Student: What stands out at this site on the target, a NUDIX hydrolase from Chloroflexota?

Tutor: A histidine on a helix, with an isoleucine and an arginine nearby and acidic residues on either side. Our structures and outcomes are all computed predictions, with no binding measurements behind them.

Student: Here is the target: MILEEKTISSEIIYQGNVISLKVDTVELSNGIISTREIINHSGSVAIVALDNDNLSLLMVRQYRKAVEEAVLEVPAGTLEINEDPLICAHRELEEETGYAANHMEKIGSIMVSPGFLDEKTDIYFAKDLYLGNINPDDDEVLLLEKYSIQEILDLINREILTDAKTIAAIHYAIQKGKISI

And the starting binder, our first working design: DEALLDLIRRVAAQIPRVQRMLRANARSPDRRGREQRDKRLMRRLRYLQRLYPRAIRAYIASQ

Predicted starting complex, target first:
Amino acid sequence: MILEEKTISSEIIYQGNVISLKVDTVELSNGIISTREIINHSGSVAIVALDNDNLSLLMVRQYRKAVEEAVLEVPAGTLEINEDPLICAHRELEEETGYAANHMEKIGSIMVSPGFLDEKTDIYFAKDLYLGNINPDDDEVLLLEKYSIQEILDLINREILTDAKTIAAIHYAIQKGKISI
Amino acid sequence: DEALLDLIRRVAAQIPRVQRMLRANARSPDRRGREQRDKRLMRRLRYLQRLYPRAIRAYIASQ
């Protein structure tokens, strides 16, 4: 393929618990040799959880150290090794919000930042919620918040809510007819 | 109900996988992360063991 870059060599620079960083040496179709700094990630899920009033979404607010802010997001989390993404969506929803769902379906997926990061996020829609067990990870602190769909769209339009996976997830849910204004 | 049946099948498949991962991790040579991985795998197994009967009850109730 004219767009494909042929990997000549690959060097792992850092191996962490969540990500690894490598530098690939590549050959372009025009013969130029270049480098690519690449972060590998195991993947993630994001959940658009519609409350039983059919008007509100369950949201979480969580400190994101990388940007040094508390960020408003849909419930989301990283896949554990060999974890089924649907099970991960159920688990992350319950862990972060305390709610379980009788209905969970995949409605889309996104590449997060493919210029340097291979993370893909599978987006799920959840409804028919009921109380389960809240059980966030020992190193997680987050707040559960409920917003109407209109409030979320207003926050997005005003650029107050700017989390990419959340914006994408909300719009996937609208486009697929799962939630509406 | 099709969503619940699909979930039940997936959970049934995942439980033995996590059990095998626990056994494999127990044989891991002295790595600092062995205890941490064991805690994470046990947390996953406990969740699956709660989810499985809960999903079955929900499926039956939906019939």

Tutor: The binder presents two helices and has only 63 residues, so any higher number belongs to the target.

Student: A3, on the first helix, grazes H103 and M104, while L51, on the second, has no steady partner. What consequence does A3->E/L51->F have?

Tutor: Predicted binding is about unchanged, so the working design stays. E3 hydrogen-bonds to H103 and the M104 backbone, and F51 meets H90, but binder M21 loses I81.

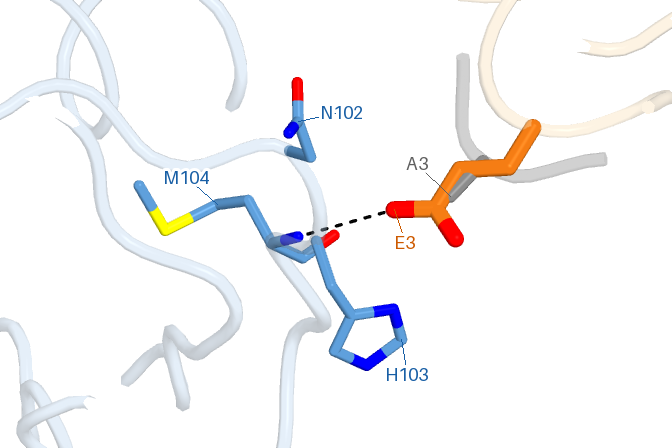
A3->E near target N102, H103 and M104, with the old side chain gray, the new orange and target residues blue. Throughout, dashed lines are the polar contacts of just the one model drawn; a bond that most other predictions lack is treated as absent in the text.

Student: Q14 lies against D84 and I87 and hydrogen-bonds to the N82 backbone. Y47 rests on R91 and bonds to the H90 and R91 backbone. What happens to affinity with Q14->S/Y47->W/L51->F?

Tutor: Predicted affinity rises, and this becomes the working design. W47 covers I87, H90 and R91 and hydrogen-bonds to E94, F51 rests on H90, and S14 only brushes I87. Tryptophan's broad ring and polar NH plausibly suit this mixed surface, though no replacement can be credited alone.

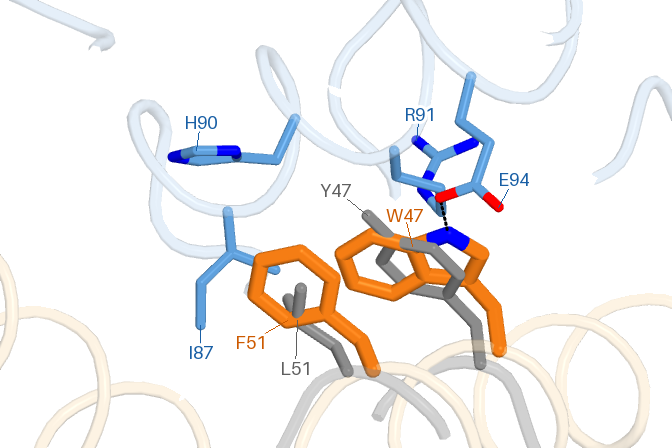
Y47->W and L51->F beside target I87, H90, R91 and E94.

Student: On the second helix, R40 forms a salt bridge with E80, and R54 with E94. Is R40->Y/R54->A tighter, looser or the same?

Tutor: Far looser in the prediction, which cannot place the binder reliably. Both replacements remove a positive charge facing a glutamate, a likely cause.

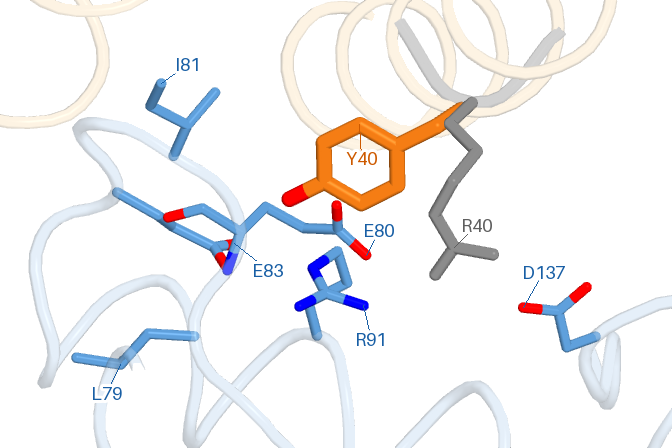
R40->Y laid onto the earlier pose, near target E80 and D137.

Student: R44 lies along E80 and hydrogen-bonds to the I81 backbone. Does R44->N/R54->Y, which also alters E94's partner, strengthen or weaken the grip?

Tutor: It greatly weakens the modelled grip. N44 only skims E80, E83 and R91, and Y54 skims Y130. Asparagine is probably too short for the backbone bond, and tyrosine cannot form a salt bridge.

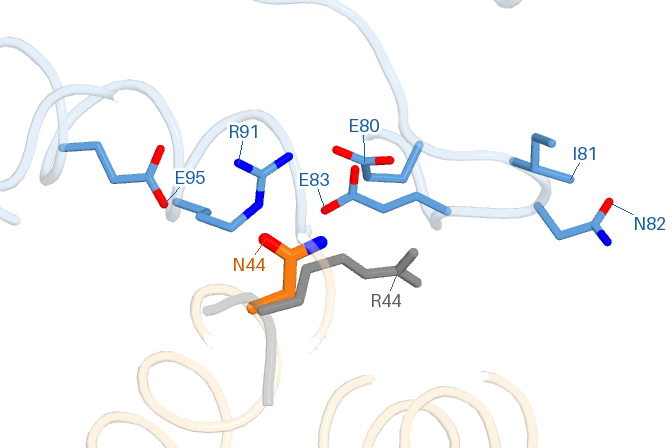
R44->N near target E80, I81, E83 and R91.

Student: V11 sits against I87, F51 against H90, and R44 at the E80 loop. Does V11->I/R44->M/F51->L make a weaker binder?

Tutor: Yes, much weaker by prediction, with no dependable placement. Methionine is long but lacks arginine's charge and hydrogen-bond donors. That may matter, though the other replacements could contribute.

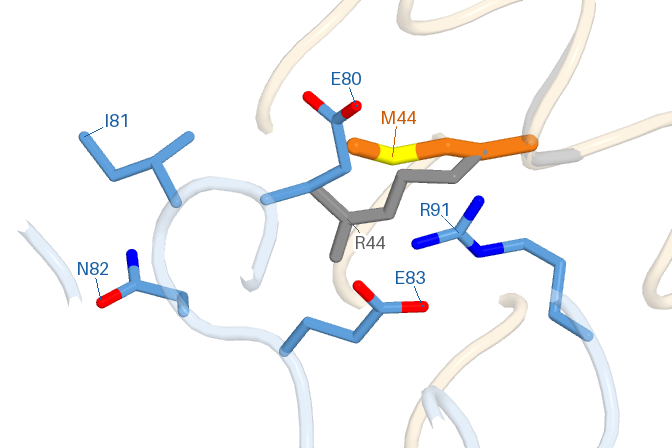
R44->M laid onto the earlier pose, near target E80 and I81.

Student: L4 brushes N102. How would binding shift with L4->I/V11->S/R44->Y, which again changes the partners of I87 and that loop?

Tutor: It is expected to weaken sharply. I4 has no steady contact and S11 scarcely reaches I87. Y44 lies against E80, E83 and R91 without the I81 bond, suggesting that bulk cannot substitute for arginine's chemistry.

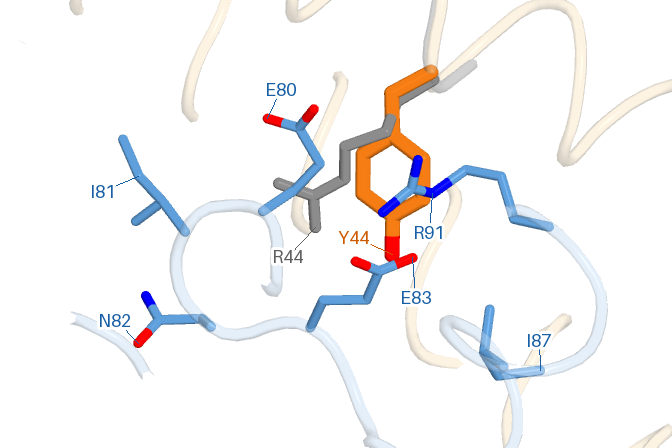
R44->Y among target E80, I81, E83 and R91.

Student: R40 pairs with E80, F51 rests on H90, and A58 grazes N102. What follows from R40->K/F51->Y/A58->V?

Tutor: Predicted binding becomes weaker, despite new salt bridges from binder K39 to D138 and R44 to E80. K40 only skims E80 and D137, Y51 loosens its contact with H90, and V58 stays marginal. Perhaps lysine's shorter reach or tyrosine's hydroxyl fits poorly.

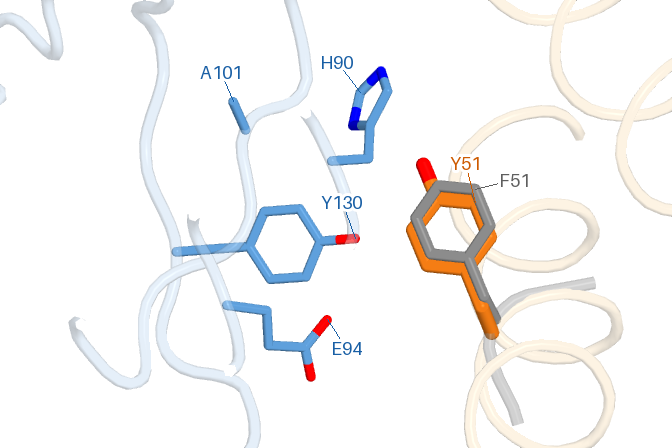
F51->Y near target H90, E94 and Y130.

Student: L7 nestles against L86 and H90, R44 holds the I81 backbone, and R50 brushes N133. What happens to affinity with L7->F/R44->I/R50->I?

Tutor: Computed affinity falls steeply, and the binder's position becomes uncertain. Isoleucine's side chain cannot bond to I81, and phenylalanine might crowd the leucine's niche.

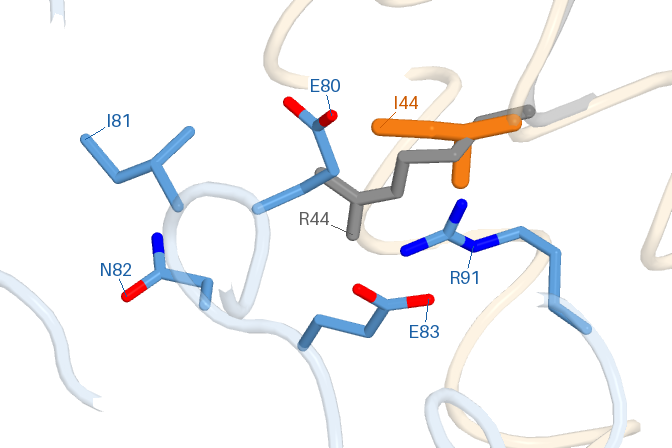
R44->I laid onto the earlier pose, near target E80 and I81.

Student: R43 forms a salt bridge with E95 and hydrogen-bonds to the N135 and P136 backbone, while R54 pairs with E94. Your verdict on R43->T/R54->H?

Tutor: Looser, as modelled. T43 has no lasting contact and H54 just grazes Y130. Both are shorter and largely uncharged, which probably costs the salt bridges.

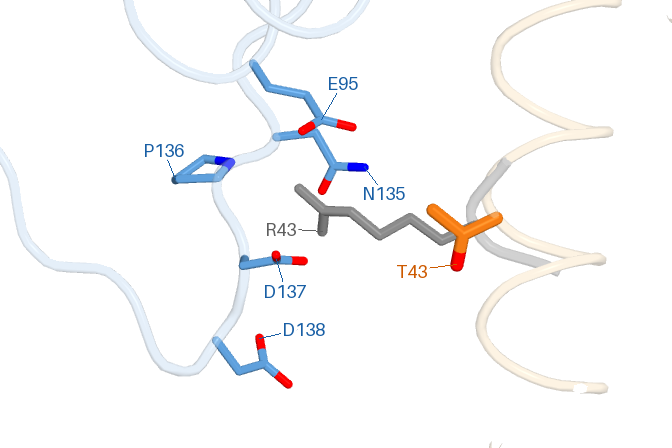
R43->T near target E95, N135, P136 and D137.

Student: R10, on the first helix, pairs with D84 and lies across L86 and I87. R40 and R43 pair with E80 and E95. What does R10->Y/R40->Q/R43->K do to the grip?

Tutor: The predicted grip is far weaker, with no trustworthy arrangement. Removing charge opposite D84 and E80 may be responsible, so lysine at 43 cannot be judged separately.

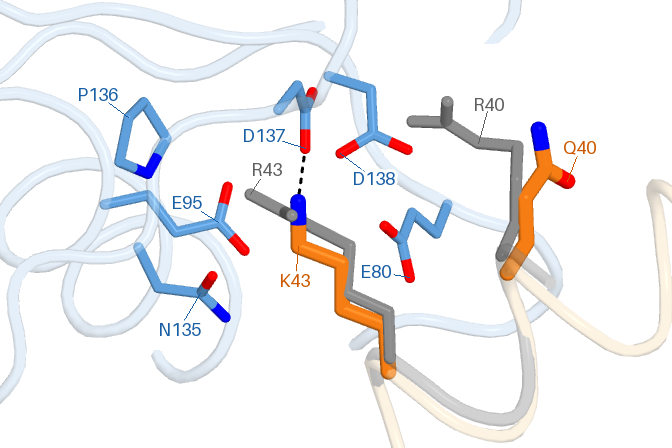
R43->K and R40->Q near target E80, E95 and D137.

Student: Binder R17 brushes N82. Does R17->K/R43->Q/R54->S, which also changes the partners of E95 and E94, make a weaker binder?

Tutor: Yes, a much weaker one in the prediction. K17 and Q43 find no steady partners, S54 skims Y130, and binder M21 loses I81. Neutral polar groups seem poor substitutes opposite these glutamates.

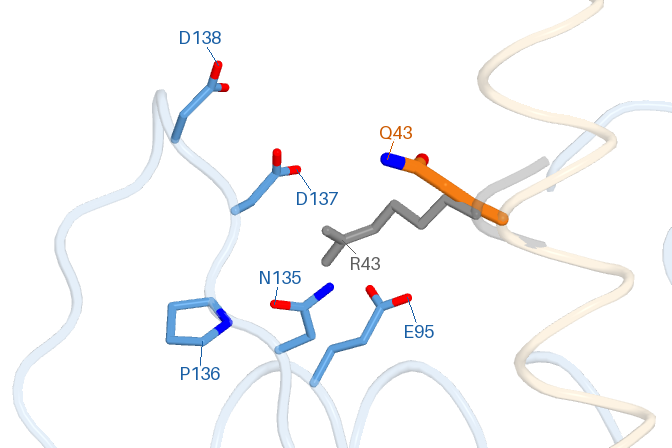
R43->Q near target E95, N135 and P136.

Student: D6 grazes L86, Q36 has no steady contact, and R43 ties E95 to the N135 loop. How would binding shift with D6->E/Q36->L/R43->Q?

Tutor: It is predicted to weaken greatly. E6 and Q43 make no lasting contact, and L36 only brushes the target's N17. Since the other old residues touched so little, losing R43 is the likeliest cause.

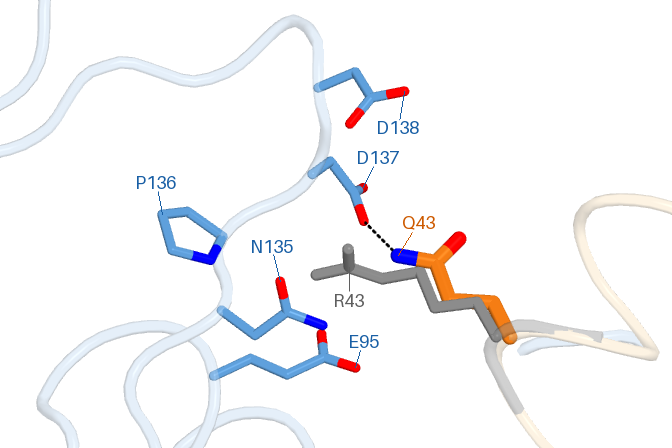
R43->Q beside target E95 and the N135 to D138 loop.

Student: R50 lightly touches N133, and R54 pairs with E94. What consequence does R50->E/R54->H have?

Tutor: Modelled binding becomes weaker. E50 skims I134, and H54 hydrogen-bonds to N133. That bond probably cannot repay the lost salt bridge, and added negative charge may be unwelcome here.

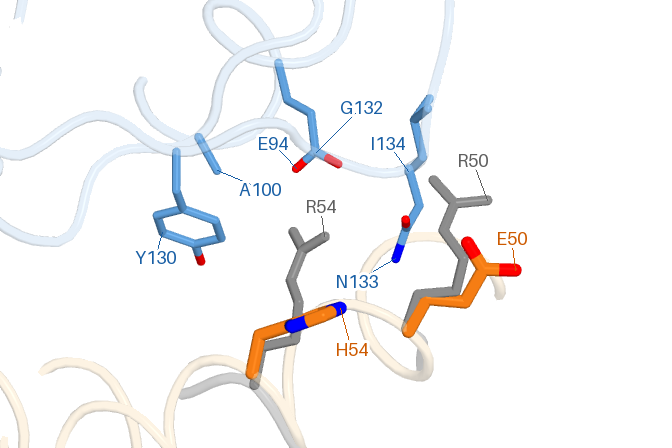
R54->H and R50->E near target E94, N133 and I134.

Student: L4 and R17 graze N102 and N82, while W47 spans I87, H90 and R91 and bonds to E94. What happens to affinity with L4->E/R17->Y/W47->I?

Tutor: Predicted affinity drops sharply, leaving no reliable placement. Isoleucine offers neither the broad ring nor the NH, making it the main suspect, although it is not tried alone.

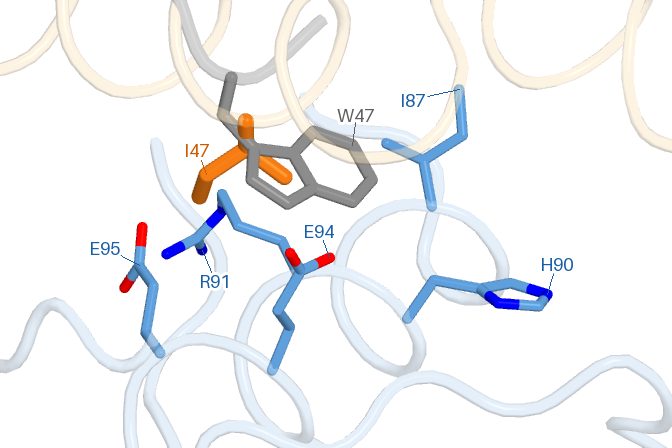
W47->I laid onto the earlier pose, near target I87, H90, R91 and E94.

Student: On the first helix, L4 brushes N102 and P16 has no steady contact. Is L4->F/P16->E tighter, looser or the same?

Tutor: Tighter by prediction, so it becomes the working design. F4 still only grazes N102 and E16 has no steady partner, while binder R17 settles against N82. These contacts hardly explain the gain, though removing a proline might steady the helix.

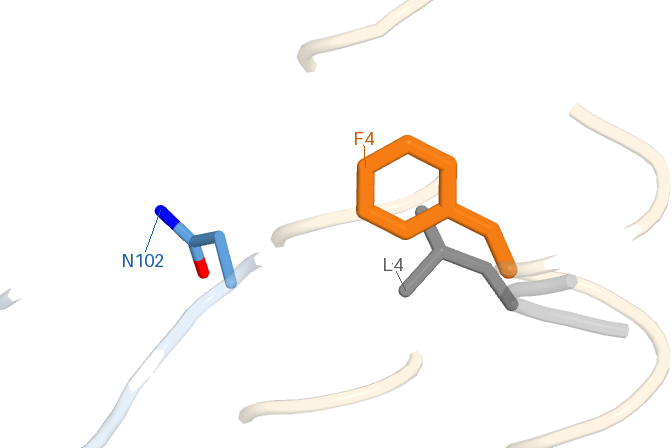
L4->F beside target N102.

Student: Which design is best overall?

Tutor: That one, which carries L4->F/Q14->S/P16->E/Y47->W/L51->F and has a confidently predicted interface: DEAFLDLIRRVAASIERVQRMLRANARSPDRRGREQRDKRLMRRLRWLQRFYPRAIRAYIASQ

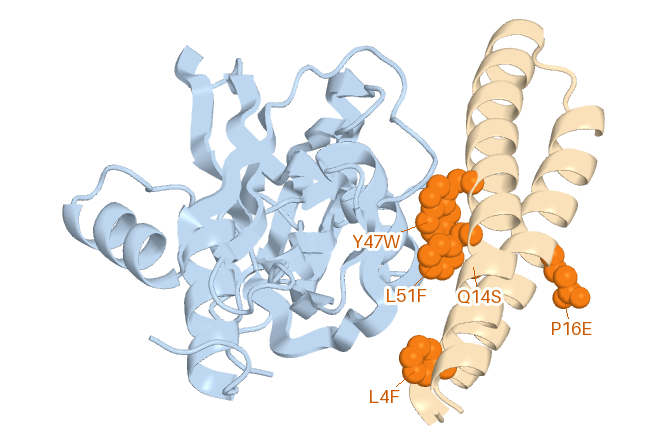
The final complex, target pale blue and binder pale orange, with side chains that differ from the start as orange spheres.

Student: So what does this target want from a binder?

Tutor: The predictions favor a nonpolar center ringed by arginines. In the center, the binder's W47 covers I87, H90 and R91 and bonds to E94, F51 rests on H90, and the aliphatic L7 and V11 meet L86 and I87, with M21 further out on I81. Around them, R10 pairs with D84, R40 with E80 and R54 with E94. R43 pairs with E95 or, in the final design, D137, and R44 bonds to the I81 backbone.

Avoid shortening or neutralizing those arginines, shrinking W47, or putting proline in the first helix. Every design that replaces one of those arginines is predicted to bind worse, though replacements always come in groups, so each position's share remains an inference.